Q: A phenylalanine sits on a helix of the target, within the binding site. The target is a peptide maturation system acyl carrier-related protein from Clostridium.

Its sequence is MIEIKEILKEIFKNRFQIDFDKMNEIAMNKQLLGLEIGMSPNDLVYLLFDIEKEFKINVPKEEIAKGNFCTFNNIFKIISNEI

The starting design, a 94-residue minibinder, is SLSREERLKLYEEYLKEARKEAREYAREYKAGDMSDEESAKKADNLLNLLLKNMIDAMDPESREIAVEALKKQAEEMGPDGGDLKALIEKIESR

The predicted pose of the binder on its target:
Amino acid sequence: MIEIKEILKEIFKNRFQIDFDKMNEIAMNKQLLGLEIGMSPNDLVYLLFDIEKEFKINVPKEEIAKGNFCTFNNIFKIISNEI
Amino acid sequence: SLSREERLKLYEEYLKEARKEAREYAREYKAGDMSDEESAKKADNLLNLLLKNMIDAMDPESREIAVEALKKQAEEMGPDGGDLKALIEKIESR
Repeated sequence: MIEIKEILKEIFKNRFQIDFDKMNEIAMNKQLLGLEIGMSPNDLVYLLFDIEKEFKINVPKEEIAKGNFCTFNNIFKIISNEI
Repeated sequence: SLSREERLKLYEEYLKEARKEAREYAREYKAGDMSDEESAKKADNLLNLLLKNMIDAMDPESREIAVEALKKQAEEMGPDGGDLKALIEKIESR
């Protein structure tokens, strides 16, 4: 159970140079596509594939269509539900 | 300041690069039991949904230009552009 959040932080840091350990907790609820985080739609595609490979899961298409693949914390919740 | 035509060209170039890169990344980093074709389709679907979210948040002028660029990409995709054409209709119908 332990380190889903830490592994997710490392993906953001290593792949996208976004270090949530150097940000406040409010940042984890900010829209990744928003100006404060600044990811592009492409970055989120990359992030999805990184997550599925790392955690050996399939992110449900419904979560993406609903717009839930959108913040650090929402993504953490999706991963937690699929392990 | 950029003209409308210059902005349209930048959106076209962005979309072309974005789709190419998304498909290439998906092929390289997909789960081991997913075929290359499945990964490309998944990348296309995800990118389309994220582009819609971005376009819906644009000001009206930028949105019009982005939609025009997206229509051109859908035509260039041929049979693969059907889902994107359906998405564009949803963007324009709101």

How do they meet?

A: Binder helix 1 lies along that residue, Phe49, and the target's Asn42, Tyr46 and Asp50. Binder helix 2 covers a nonpolar patch that includes the target's Pro41, Leu44, Val45 and Ile64. These structures, like every verdict on binding here, come from prediction rather than measurement. Each step makes one edit to the parent, the best design so far, and is compared with it.

Q: What happens on changing the binder's lysine 30 to leucine?

A: Computed binding stays about level. Either side chain at this loop position rests against the target's Phe49. The binder's Tyr14 and Met54 pick up contacts with the target's Ser40 and Leu33 respectively, but the edit is not kept.

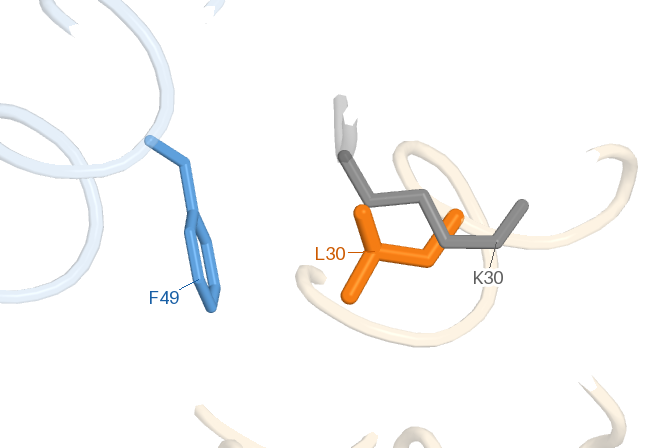
Lysine 30 to leucine, with the old side chain in gray, the new one in orange and the target's Phe49 in blue. Each close-up shows one of several predicted models, with close polar atoms joined by dashes; the text goes by what most predictions agree on, which may be fewer bonds.

Q: And serine 39 to methionine, in helix 2?

A: It ranks about the same, so the parent stays. Serine only grazes the target's Phe49, whereas the longer methionine packs against it, as the binder's Ala43 now does too. The binder's Tyr29 also meets the target's Lys53. The added contact brings no evident advantage.

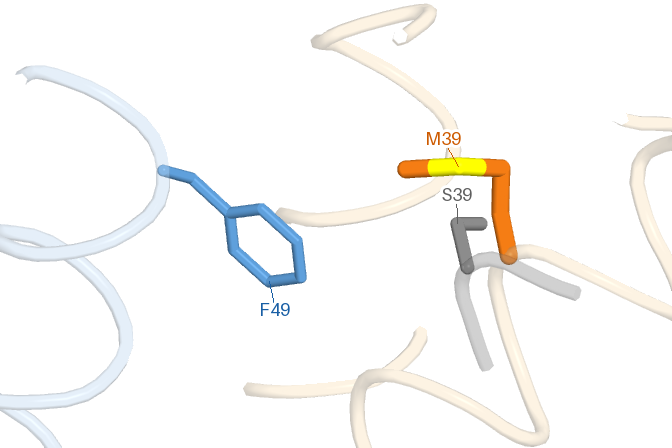
Serine 39 to methionine, beside the target's Phe49.

Q: What about alanine 26 to isoleucine, in helix 1?

A: Computed binding goes down. Alanine's methyl group sits against the target's Phe49, and with isoleucine the binder cannot be placed reliably. There are no new contacts to read, but a branched side chain may be too bulky for so close an approach.

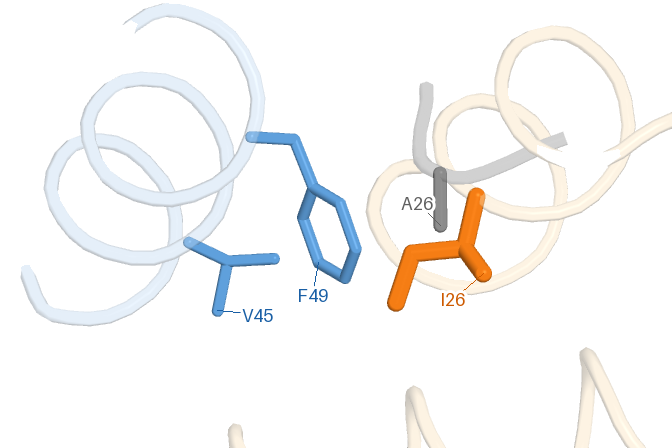
Alanine 26 to isoleucine, with the target's Val45 and Phe49.

Q: How does lysine 42 to asparagine fare?

A: It is predicted to be harmless, though it is not carried forward. This helix 2 lysine lies on the target's Phe49 and forms a salt bridge with its Glu52, while asparagine merely brushes its Lys61. New contacts elsewhere may compensate: the binder's Glu21 hydrogen-bonds to the target's Asn42, and the binder's Tyr29 engages the target's Phe49 and Asp50.

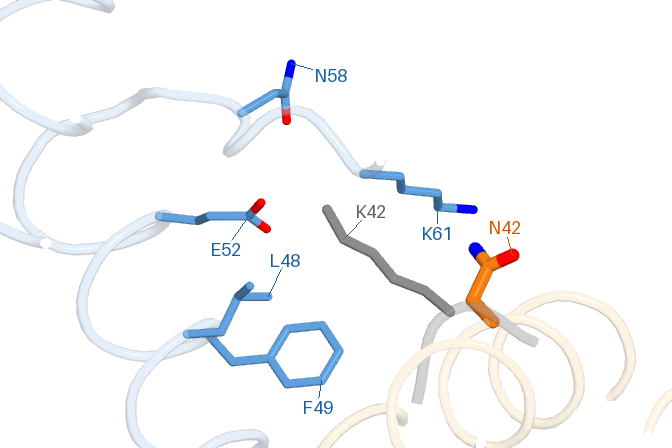
Lysine 42 to asparagine, with target residues including Phe49, Glu52 and Lys61.

Q: What does leucine 47 to valine do?

A: It is predicted to destabilize the complex. Leucine extends from helix 2 onto the target's Pro41 and Val45, and the valine variant has no dependable binding arrangement. Valine is shorter and less suited to a helix, so it could cost both reach and helical stability.

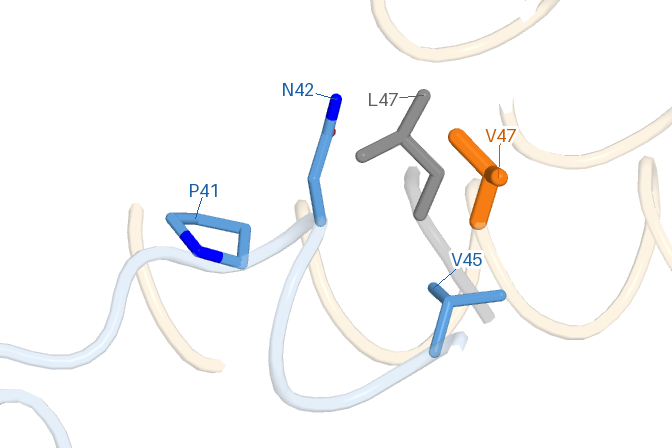
Leucine 47 to valine, near the target's Pro41, Asn42 and Val45.

Q: One turn along, what about leucine 51 to aspartate?

A: The ranking hardly moves, and the parent remains. Leucine leans on the target's Pro41, which aspartate scarcely reaches. Since even a short, charged side chain is tolerated, this contact is probably peripheral.

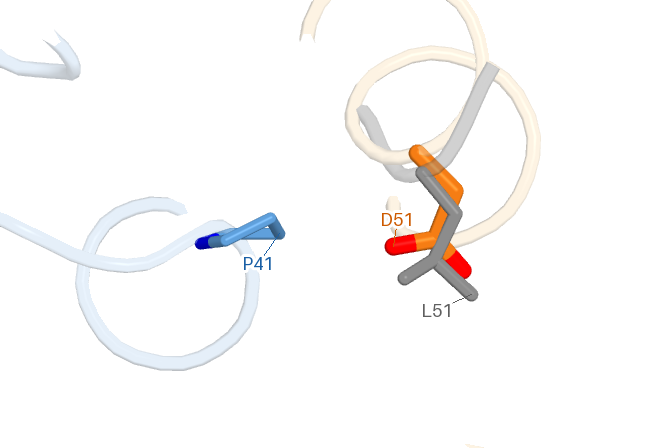
Leucine 51 to aspartate, beside the target's Pro41.

Q: In helix 1, what comes of glutamate 21 to phenylalanine?

A: Computed binding is essentially unchanged, and the edit is left behind. Glutamate hydrogen-bonds to the target's Tyr46. Phenylalanine cannot make that bond and only skims the tyrosine, which suggests the bond contributes little.

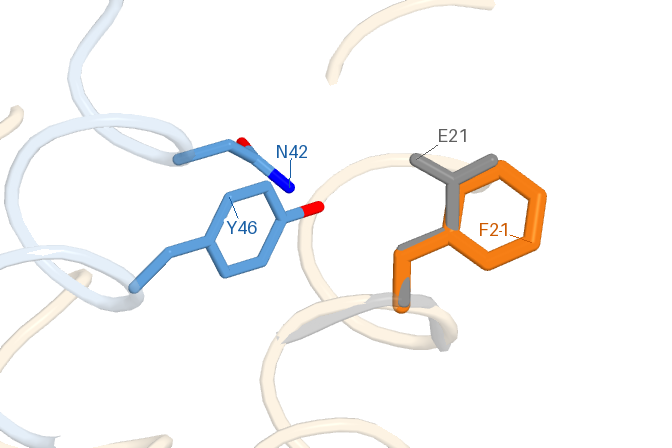
Glutamate 21 to phenylalanine, with the target's Asn42 and Tyr46.

Q: And tyrosine 25 to glutamine?

A: That ranks lower. This helix 1 tyrosine hydrogen-bonds to the target's Arg15 and Asp50, and packs against them as well as Tyr46 and Phe49. With glutamine, the binder's placement becomes uncertain. Glutamine can form hydrogen bonds, but it probably cannot replace a broad ring with a hydroxyl at its tip.

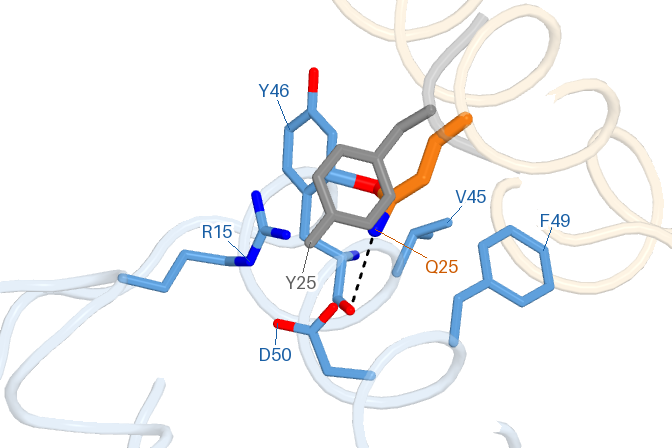
Tyrosine 25 to glutamine, among the target's Arg15, Val45, Tyr46, Phe49 and Asp50.

Q: What happens with alanine 22 to histidine?

A: The edit is predicted to be harmful. Alanine, on helix 1, makes only faint contact with the target's Asn42, Val45 and Tyr46, and histidine yields no trustworthy model of the complex. A plausible reading is that the gap is too narrow for a ring. Light contact need not mean spare room.

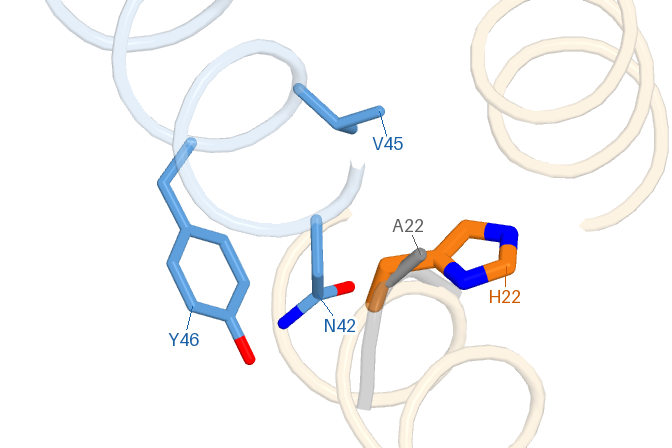
Alanine 22 to histidine, facing the target's Asn42, Val45 and Tyr46.

Q: How about tyrosine 29 to tryptophan, in the same helix?

A: The modelled interface is about as good as before, so tyrosine stays. It lightly touches the target's Phe49, Asp50 and Lys53, while the larger tryptophan settles onto Lys53. Meanwhile the binder's Ala18 trades its backbone hydrogen bond to the target's Asn42 for a packing contact.

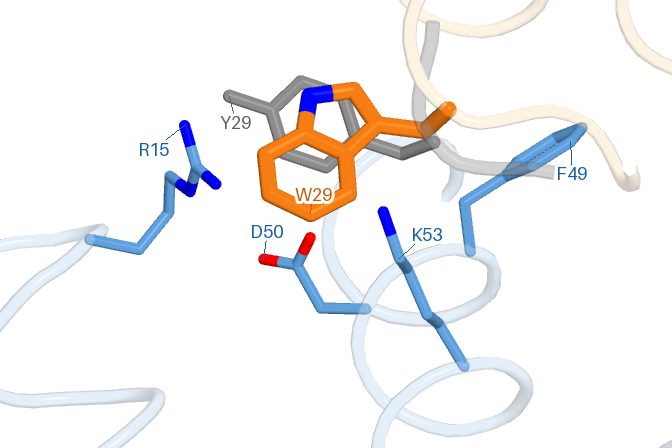
Tyrosine 29 to tryptophan, with the target's Arg15, Phe49, Asp50 and Lys53.

Q: What does leucine 50 to phenylalanine do, in helix 2?

A: Computed binding goes up by a large margin, and this variant becomes the parent. Leucine contacts the target's Pro41 and Leu44. Phenylalanine keeps those and also reaches its Val45, Ile64 and Phe69, so the ring appears to fill a nonpolar hollow that leucine leaves partly empty. The binder's Tyr14, Ala18 and Leu47 also gain packing against the target's Asn42, although Ala18 loses its backbone hydrogen bond there.

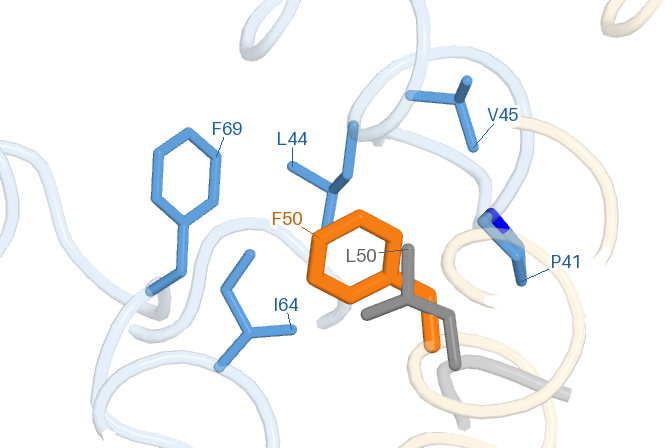
Leucine 50 to phenylalanine, among the target's Pro41, Leu44, Val45, Ile64 and Phe69.

Q: On that parent, what about asparagine 53 to glutamine?

A: The modelled interface improves, and the edit joins Phe50 in the parent. From helix 2, asparagine only just reaches the target's Leu33, Ile64 and Gly67. Glutamine packs against Leu33 and hydrogen-bonds to the backbone of the target's Phe69. Its extra methylene probably brings the same amide group into bonding range.

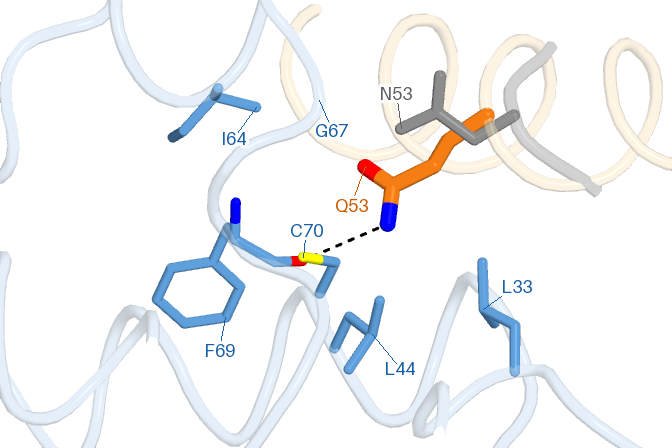
Asparagine 53 to glutamine, with target residues including Leu33, Ile64, Gly67 and Phe69.

Q: And leucine 49 to methionine?

A: This step ranks level with the parent, which stays as it is. Either side chain reaches from helix 2 to the target's Ile64 and Ala65, so the more flexible methionine seems to do the same nonpolar job.

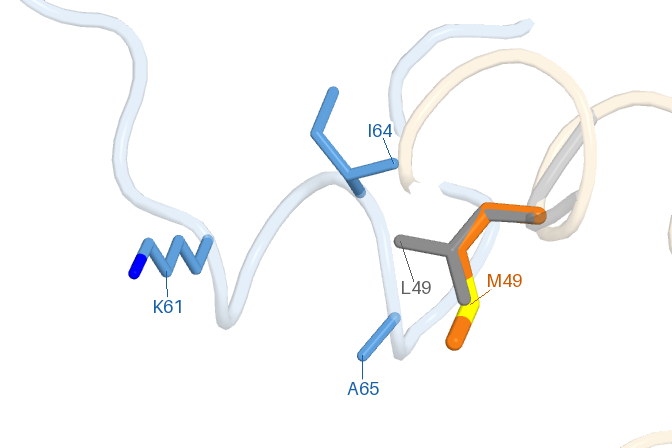
Leucine 49 to methionine, near the target's Lys61, Ile64 and Ala65.

Q: Back in helix 1, how does alanine 18 to lysine fare?

A: The modelled interface deteriorates. Like alanine, lysine lies against the target's Asn42, and it adds a backbone hydrogen bond to that residue. However, the binder's Tyr14 loses contacts it has in the parent: packing on the target's Ser40 and hydrogen bonds to the side chain and backbone of Asn42. The longer side chain may be displacing its neighbour.

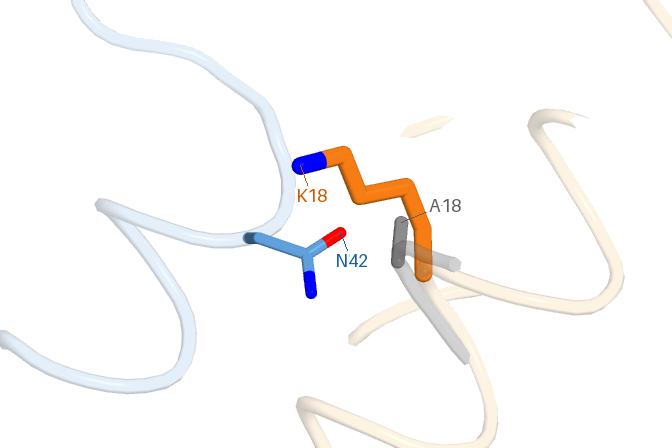
Alanine 18 to lysine, beside the target's Asn42.

Q: What does tyrosine 25 to glutamine do now that the parent carries Phe50 and Gln53?

A: Computed binding goes down again, this time with contacts to inspect. Glutamine still rests on the target's Tyr46 and Phe49, but lacks tyrosine's hydrogen bonds to Arg15 and Asp50 and its packing on Arg15. New hydrogen bonds from the binder's Glu21 and Tyr29, to the target's Asn42 and Asp50 respectively, apparently do not make up the difference.

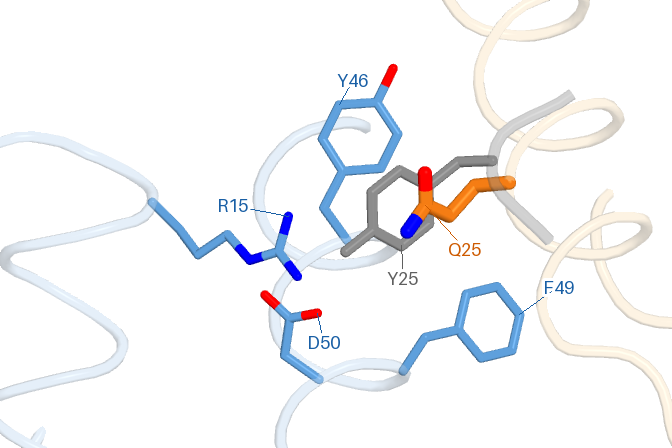
Tyrosine 25 to glutamine, with the target's Arg15, Tyr46, Phe49 and Asp50.

Q: What about alanine 18 to leucine?

A: It ranks lower. Leucine keeps alanine's contact with the target's Asn42, adds a backbone hydrogen bond to it and reaches its Pro41. The binder's Tyr29 also bonds to the target's Asp50. Yet the binder's Tyr14 loses the same contacts as with lysine. That a charged and a nonpolar replacement behave alike suggests size is the problem.

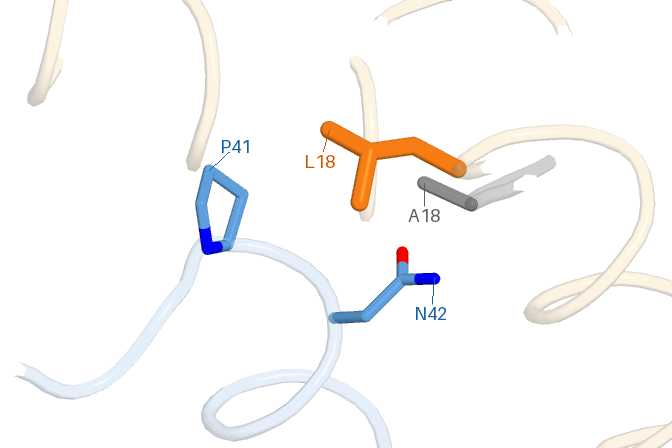
Alanine 18 to leucine, with the target's Pro41 and Asn42.

Q: And glutamate 21 to lysine?

A: The charge reversal is predicted to be harmless, but it is not kept. The hydrogen bond to the target's Tyr46 gives way to a glancing contact, as it does with phenylalanine, so this helix 1 position appears tolerant.

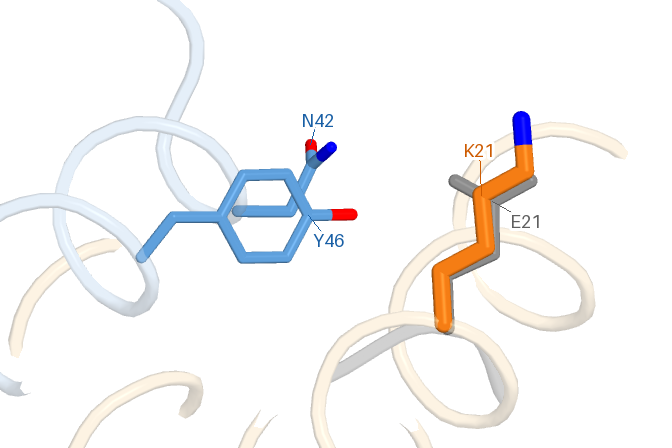
Glutamate 21 to lysine, near the target's Asn42 and Tyr46.

Q: Which design ranks highest overall?

A: The one combining leucine 50 to phenylalanine with asparagine 53 to glutamine. It ranks far higher than the start, and its interface is predicted with confidence.

Its sequence is SLSREERLKLYEEYLKEARKEAREYAREYKAGDMSDEESAKKADNLLNLFLKQMIDAMDPESREIAVEALKKQAEEMGPDGGDLKALIEKIESR

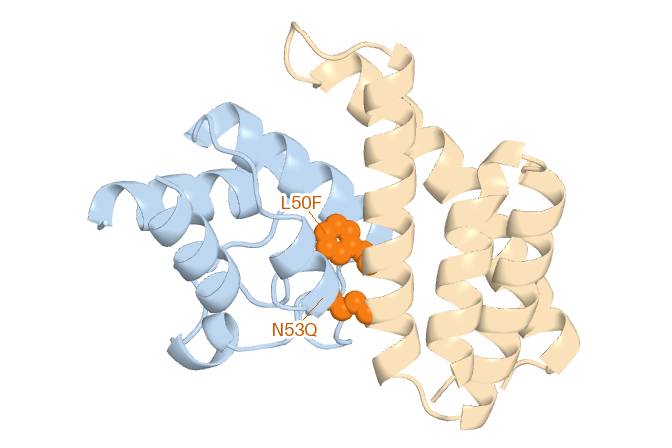
The whole complex, with the target in pale blue, the binder in pale orange and the binder's edited Phe50 and Gln53 as orange spheres.

Q: What does this target want from a binder?

A: On binder helix 2, the predictions favor an aromatic ring at position 50, set among the target's Pro41, Leu44, Val45, Ile64 and Phe69. They favor glutamine at 53, long enough to bond to the target's backbone, and leucine over valine at 47. The binder's Leu46 and Leu49 complete the nonpolar face, though the first is untested and the second can be methionine.

On binder helix 1, they favor tyrosine at 25, which pairs ring packing on the target's Tyr46 and Phe49 with hydrogen bonds to its Arg15 and Asp50. They also favor alanine at binder positions 18, 22 and 26, probably because it lets the helix lie close and, at 18, leaves the binder's Tyr14 free to bond to the target's Asn42.

The edits to avoid are those that add bulk at these alanines or shorten the binder's Tyr25 or Leu47. Binder positions 21, 29, 30, 39, 42 and 51 accept the replacements tried with little change in computed binding.